Side-chain preferences of a nanobody directed against a Spongiibacter DUF1993 protein

The surface covered by the nanobody was a largely hydrophobic patch on a DUF1993 domain-containing protein from Spongiibacter. Helices, strands and loops all contributed to it, placing phenylalanine, methionine and proline side chains near a few polar groups. The structures and binding effects described here came from computational prediction, and none was measured.

The target sequence was: MAISLYDASVGTYLQLITSTLSVLDKARVFCEENGRSVESLLDDALCDDMFPLSFQLRSVVHHSLGCIKGLEKGLFTPPTPETLTFDELYQRIVDAKTTLEAVEPQSVNGLADNPMMFKMTGVELPFTAENFVMSFSLPNFYFHTSMVYALLRKAGVPIGKVDFLGPMKMG

The starting nanobody sequence was: DVQLQESGGGLVQAGGSLRLSCAASGSIQRFMIMGWWRQAPGKEREFVARILLHTEIKLADSVKGRFTISIDSAENTLALQMNRLKPEDTAVYYCFAYEDLEYWGQGTQVTVSS

Computed backbone of the complex, before any changes:
Amino acid sequence: MAISLYDASVGTYLQLITSTLSVLDKARVFCEENGRSVESLLDDALCDDMFPLSFQLRSVVHHSLGCIKGLEKGLFTPPTPETLTFDELYQRIVDAKTTLEAVEPQSVNGLADNPMMFKMTGVELPFTAENFVMSFSLPNFYFHTSMVYALLRKAGVPIGKVDFLGPMKMG
Amino acid sequence: DVQLQESGGGLVQAGGSLRLSCAASGSIQRFMIMGWWRQAPGKEREFVARILLHTEIKLADSVKGRFTISIDSAENTLALQMNRLKPEDTAVYYCFAYEDLEYWGQGTQVTVSS
């Protein structure tokens, strides 16, 4: 039984975006209970040379909704720098979830063999849409959602593996 | 918080060699792409060489056979060995790196006298 490009991408993105919102809700409660601002979490990083939580959260959207929008255009580019509050970051993930929920399966499945270019200053890396999803976007998406979980767990937020996995598709 | 610092530039006679080095403030293993670009006075910045995933090398046609790009894991640096230099190679050479964002060094001047 083969999985469709839509199920592999949008299906995966929605599962972990939903769990990301859940762990962020728990982070807000944790901060309220400990008399600290949720903004204080945004600069947390695992190591000095790794991106902070704020960028990890932006990257969750960039490698999910950003991927789907890129497939439609045949073009994916790196994100630009920007500074957002916790509430702005949260809302972007909510908006990404809503947008992904409205995506029609055939609009993605029909793009599987289409060309997809990852383009940055002076560098162009060609893919098919399905190779981009499977070998670039999904690995990055899993990396960044895992970093969000890890940084929040390290900060003391009372979360575990169940919170990360979210709604599994049993069947 | 990533910083790239170039070194090794200078004045050299045509036919000579220089070795440029680019030091990164964090682990070089984080970068999917690293490379060198250059900008001559009055011209746009142009591609020189890059390494993809620390293995896949691409060089500009104008430098093939003369320049070699490499990563020195022990020194945590990217290097550009430039041989048989020509006056046309005179430029400011910039280190470039990519991990989710693009990073550029401040540049190092290379001047090749005829």

Residues were numbered sequentially along each chain, without an antibody numbering scheme. In the starting model, the binder's first complementarity-determining region (CDR1) hydrogen-bonded to target Asp49 through Ser27 and Arg30, while its Met32 lay against target Phe118 and Phe136. CDR2 touched target Leu125, and CDR3 stretched from target Phe51 and Phe55 to Met120 and Thr121. Each variant was made from the running best, initially this design, and compared with it.

For p.Ser27Asn, predicted binding was essentially unchanged. This CDR1 residue hydrogen-bonded to target Asp49 through its backbone both before and after the mutation, which probably explained why the side chain mattered little. Binder Tyr103 gained a contact with target Phe51 without evident benefit, and serine was retained.

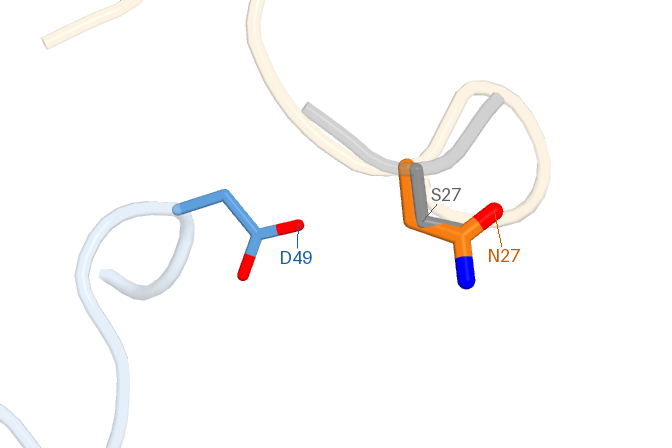
The p.Ser27Asn site is shown with target Asp49, with the old side chain in gray, the new one in orange and the target in blue. Throughout, dashed lines are the polar contacts of just the one model drawn; some don't hold up in repeat predictions, and the text doesn't count them.

The variant p.Ile33Val + p.Glu99Asp left computed affinity about level. In CDR1, valine rested against target Met120 as isoleucine had. In CDR3, the shorter aspartate only grazed target Phe51, against which glutamate had packed. Both mutations preserved chemical character while removing one carbon, and the pair was not adopted.

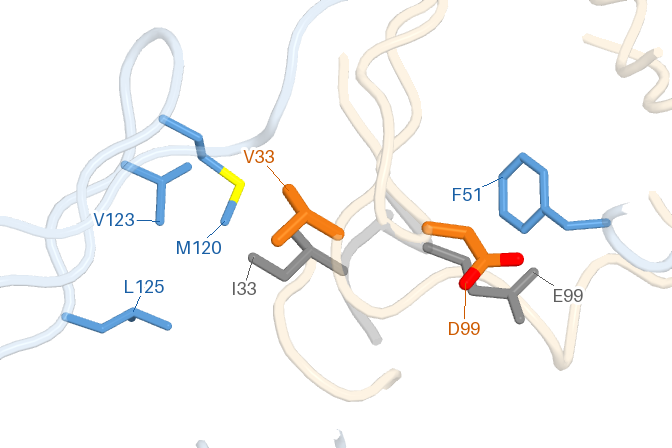
The mutations p.Ile33Val + p.Glu99Asp are shown with target Phe51, Met120, Val123 and Leu125.

As far as modelled binding went, p.Gly26Met + p.Asp100Ile was severely detrimental. Binder Gly26 had lain at the fringe of target Asp49, and Asp100 in CDR3 against target Phe51 and Phe55. The variant could not be placed reliably on the target, so its contacts were unknown. Glycine permits backbone conformations that other residues disfavor, and its loss may have distorted CDR1, although the isoleucine could also have been responsible.

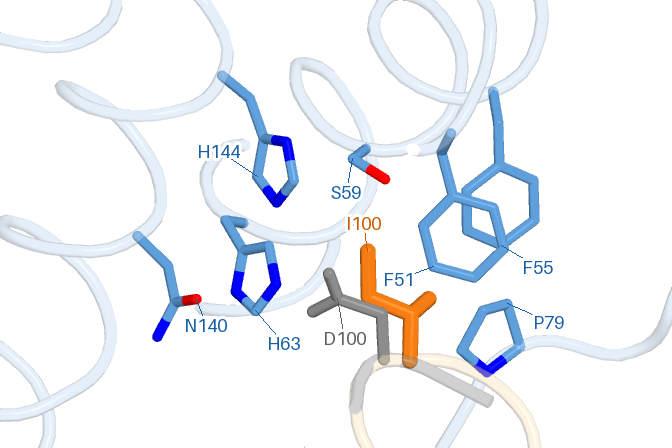
The p.Asp100Ile site is shown with target residues including Phe51, Phe55, His63 and His144.

When placed in the running best, p.Leu101Val left predicted binding about where it was. The smaller CDR3 side chain kept its contacts with target Phe51 and Phe55 but no longer reached Pro79, suggesting that the proline contact was dispensable. The running best did not change.

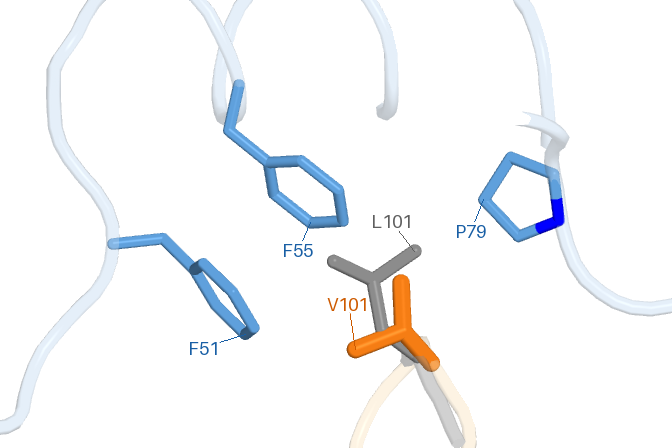
The mutation p.Leu101Val is shown with target Phe51, Phe55 and Pro79.

For p.Glu56Ile, binding was expected to hold. Neither side chain at this CDR2 position made a persistent contact with the target, consistent with the indifference to a change from charged to hydrophobic. Glutamate was kept.

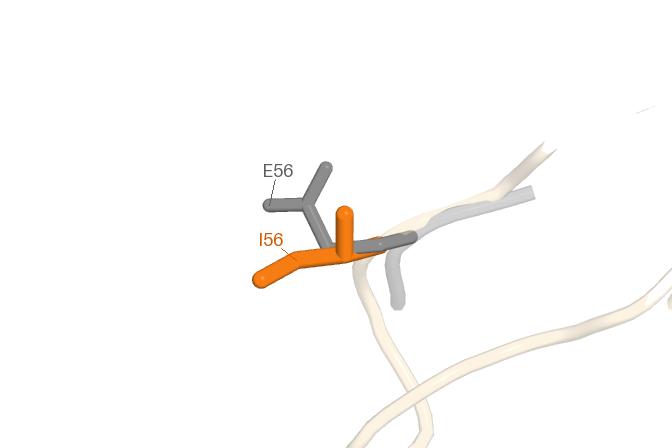
The mutation p.Glu56Ile is shown with no target residue near enough to be drawn.

With p.Ile33Val + p.Asp100Glu, predicted binding improved relative to the running best. Binder Val33 preserved the contact with target Met120. Glu100 still lay against target Phe51 and Phe55, but also reached His63 and His144 and hydrogen-bonded to both. Its extra methylene plausibly brought the carboxylate within range of the imidazole rings, although neither mutation was tested alone. Both were carried forward.

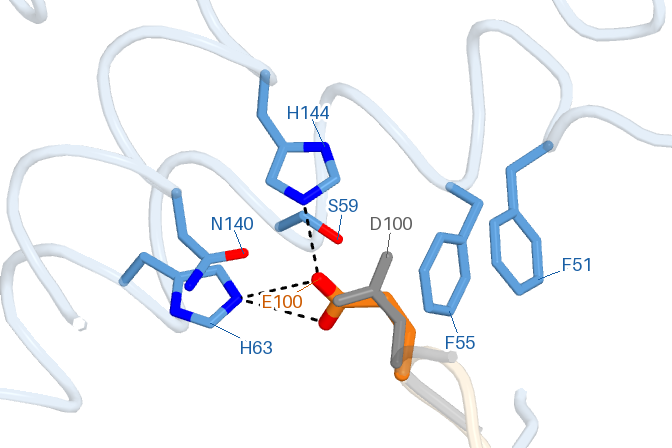
The mutation p.Asp100Glu is shown with target residues including Phe51, Phe55, His63 and His144.

The variant p.Arg30Leu + p.Leu52Phe + p.Tyr98His lowered computed affinity and was discarded. Binder Leu30 touched target Asp49 but could not reproduce arginine's hydrogen bond to its backbone. In CDR2, Phe52 contacted target Val123 as well as Leu125, while His98 in CDR3 kept target Pro78 and Met120 but lost Phe118. Binder Ser27 also lost its hydrogen bond, and Met32 left both of its phenylalanine partners. These losses apparently outweighed new contacts along target residues 121 to 123.

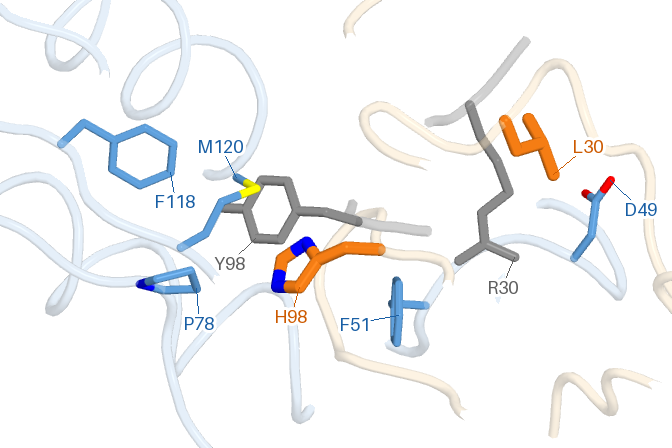
The mutations p.Arg30Leu + p.Tyr98His are shown with target Asp49, Phe51, Pro78, Phe118 and Met120.

In terms of modelled binding, p.Ser27Ala + p.Tyr98Val + p.Glu102Leu was strongly detrimental. Binder Ala27 kept the backbone hydrogen bond to target Asp49, so the two CDR3 mutations were the likelier causes. Val98 retained target Met120 but lost Pro78 and Phe118. Leu102 settled against target Met120, giving up the hydrogen bonds that glutamate had made to the side chain and backbone of Thr121. Nonpolar contact seemed a poor substitute for those bonds, and the variant was dropped.

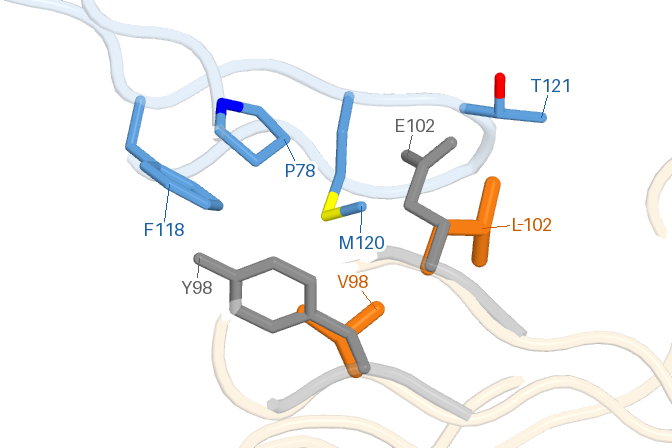
The mutations p.Tyr98Val + p.Glu102Leu are shown with target Pro78, Phe118, Met120 and Thr121.

Introduced into the running best, p.Tyr98Asn + p.Glu99Asp + p.Leu101Val shifted predicted binding favorably. Binder Asn98 gave up target Pro78 and Phe118 but stayed against Met120 and formed a hydrogen bond to the Thr121 backbone. Asp99 remained on target Phe51, which was also the only partner left to Val101. The nanobody shifted on the surface, bringing its Met32 from target Phe136 to Met120 and its Val33 from target Met120 to Gly122 and Val123. The mutations at 99 and 101 had appeared in neutral variants earlier, which pointed to the asparagine amide without isolating its effect. All three were carried forward.

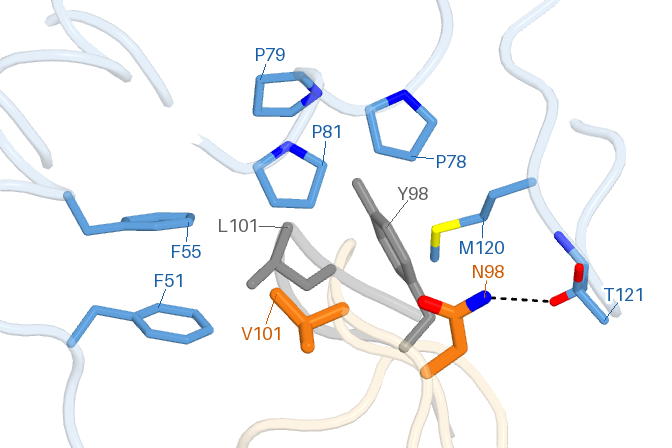
The mutations p.Tyr98Asn + p.Leu101Val are shown with target residues including Phe51, Phe55, Pro78, Met120 and Thr121.

For p.Leu52Phe, binding was expected to fall. Leucine had by now come to rest on target Val123, and the larger ring added Leu125. Binder Trp37 gained a contact with target Thr121, and binder Arg50 a hydrogen bond to the backbone of target Gly122. However, Asn98 lost its bond to target Thr121, and Glu100 lost a contact it had acquired with target Pro78. The added bulk may have displaced CDR3, and leucine was retained.

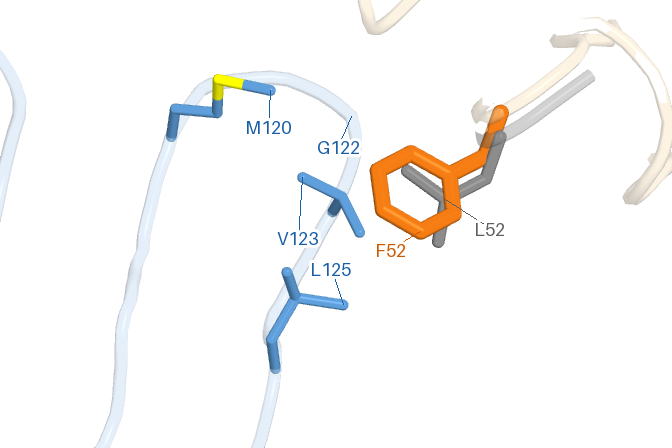
The mutation p.Leu52Phe is shown with target Met120, Gly122, Val123 and Leu125.

With p.Gly26Glu + p.Arg50Tyr, predicted binding weakened greatly. In the running best, binder Gly26 only brushed target Asp49, and Arg50 in CDR2 only brushed target Gly122. Such marginal contacts did not explain the loss, and the rejected variant yielded no dependable arrangement of the complex. A conformational need for glycine was again possible, though inseparable from the effect of the tyrosine.

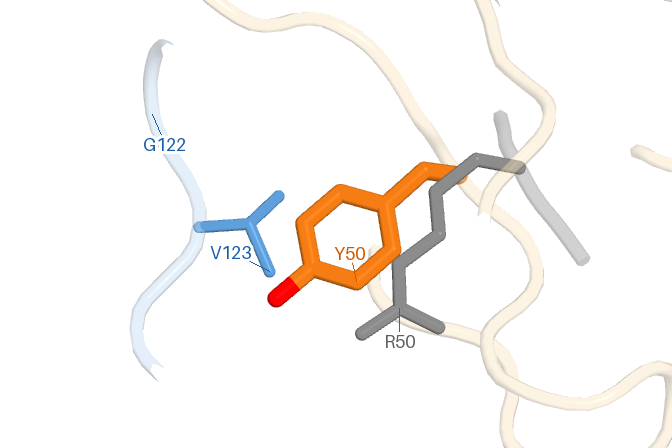
The p.Arg50Tyr site is shown with target Gly122 and Val123.

The variant p.Asp99Trp + p.Val101Lys + p.Glu102Leu reduced computed affinity. At binder position 99, tryptophan exchanged target Phe51 for Phe118, Met120 and Phe136, while Lys101 stayed against Phe51. Leu102 touched target Thr121 without glutamate's hydrogen bond. That missing bond, or a positive charge beside a hydrophobic patch, may have outweighed the new aromatic packing. None of the three was kept.

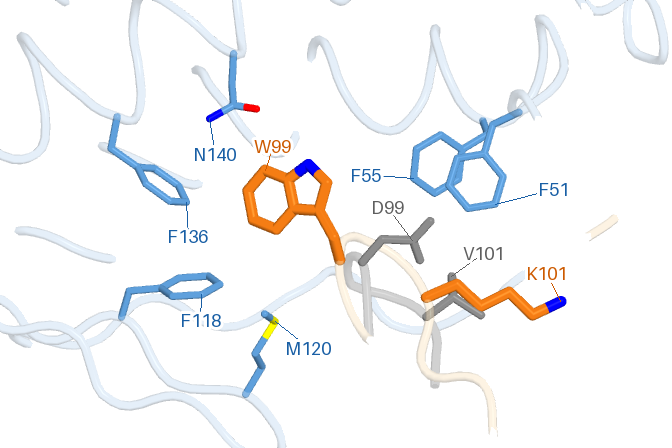
The mutations p.Asp99Trp + p.Val101Lys are shown with target residues including Phe51, Phe118, Met120 and Phe136.

As for modelled binding, p.Arg30Ile + p.Asn98Trp was detrimental. Binder Ile30 packed against target Asp49, and Trp98 covered target Pro78, Phe118 and Met120, much as tyrosine once had. Each mutation removed a hydrogen bond to the target backbone, at Asp49 and Thr121 respectively, and binder Met32 lost target Phe118 and Met120. Trading polar anchors for packing again appeared unfavorable, and the running best stood.

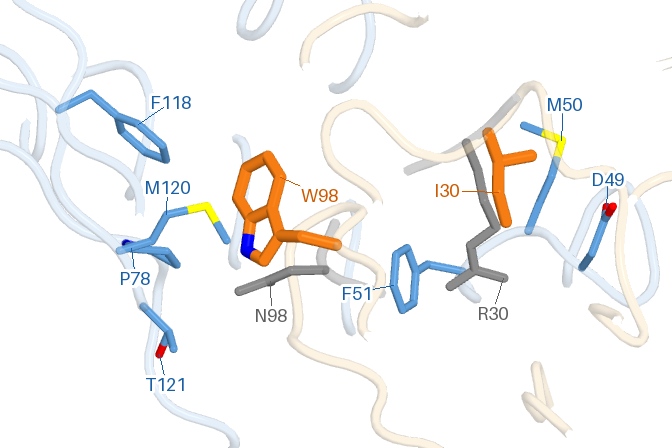
The mutations p.Arg30Ile + p.Asn98Trp are shown with target residues including Asp49, Pro78, Phe118, Met120 and Thr121.

When placed in the running best, p.Phe96Leu strengthened predicted binding, and it was carried forward. This residue at the base of CDR3 contacted target Thr121 before and after the mutation. Binder Trp37 gained target Thr121, Arg50 bonded to the backbone of target Gly122, and Val101 reached target Phe55. The smaller side chain may have let its neighbors settle closer. The Trp37 and Arg50 gains had also accompanied the unfavorable p.Leu52Phe, so they were insufficient by themselves, but here the Asn98 hydrogen bond survived.

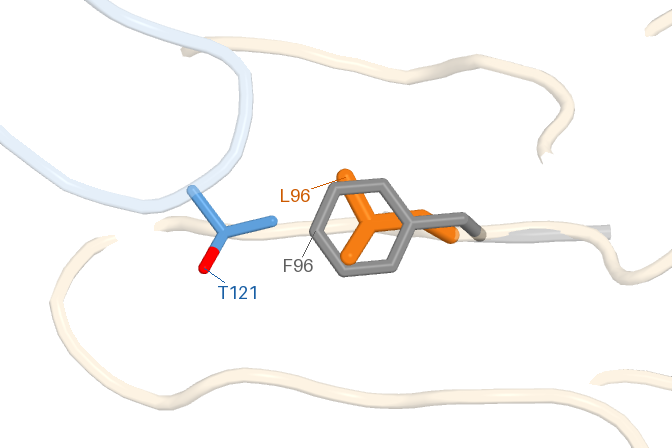
The mutation p.Phe96Leu is shown with target Thr121.

For p.Arg30Lys, binding was expected to remain about the same. Lysine preserved the hydrogen bond to the backbone of target Asp49 and also packed against that residue, suggesting that either long, positively charged donor could serve. Arginine stayed.

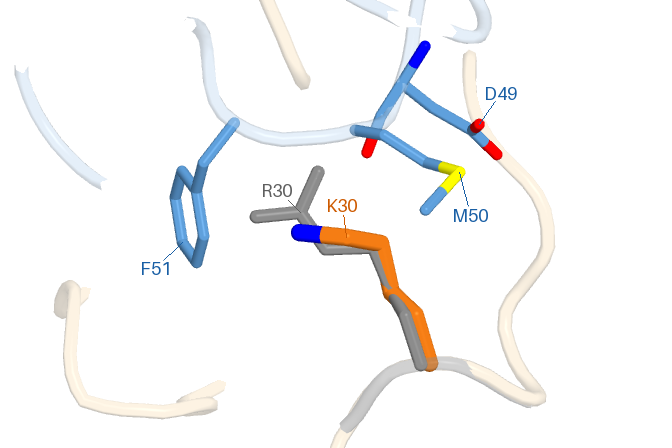
The mutation p.Arg30Lys is shown with target Asp49, Met50 and Phe51.

With p.Gly26Trp + p.Asn98Lys + p.Glu100Tyr, predicted binding was far weaker than that of the running best. The mutations replaced the binder's glycine near target Asp49, its asparagine at target Met120 and Thr121, and its glutamate on target Pro78. All three added bulk, but without a trustworthy model of the complex the cause remained unresolved.

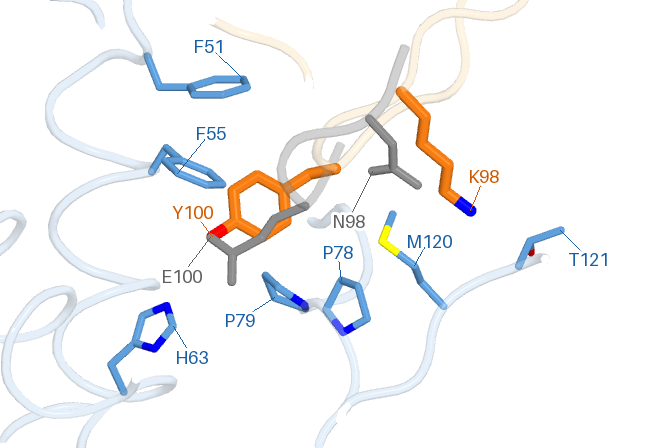
The sites of p.Asn98Lys + p.Glu100Tyr are shown with target residues including Phe51, Pro78, Met120 and Thr121.

The best design overall carried p.Ile33Val + p.Phe96Leu + p.Tyr98Asn + p.Glu99Asp + p.Asp100Glu + p.Leu101Val. Its predicted binding was far better than that of the starting nanobody, and its interface was modelled with confidence.

Its sequence was: DVQLQESGGGLVQAGGSLRLSCAASGSIQRFMVMGWWRQAPGKEREFVARILLHTEIKLADSVKGRFTISIDSAENTLALQMNRLKPEDTAVYYCLANDEVEYWGQGTQVTVSS

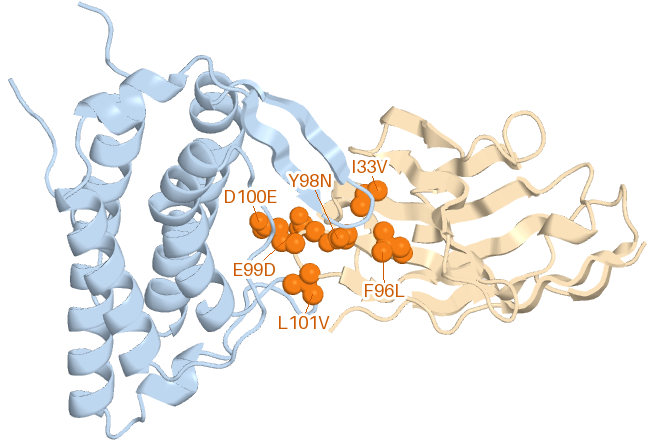
The final complex is shown with the target in pale blue, the binder in pale orange and the side chains that differ from the start as orange spheres.

Taken together, the predictions favored a binder fitted closely around target Met120, Thr121, Gly122 and Val123. Binder Asn98, Glu102 and Arg50 supplied hydrogen bonds there, while Trp37 and the moderately sized hydrophobic residues Met32, Val33, Leu52 and Leu96 supplied packing. Elsewhere, they favored an aliphatic residue at binder position 101 against target Phe51 and Phe55, and arginine or lysine at position 30 for the backbone of target Asp49. Glutamate suited position 100, although in the final model it lay on target Pro78 without its earlier histidine bonds.

The predictions disfavored phenylalanine at binder positions 52 and 96, each compared directly with leucine. With less certainty, because the mutations came in combination, they also disfavored replacing Gly26 or exchanging the hydrogen-bonding side chains at positions 30, 98 and 102 for hydrophobic ones.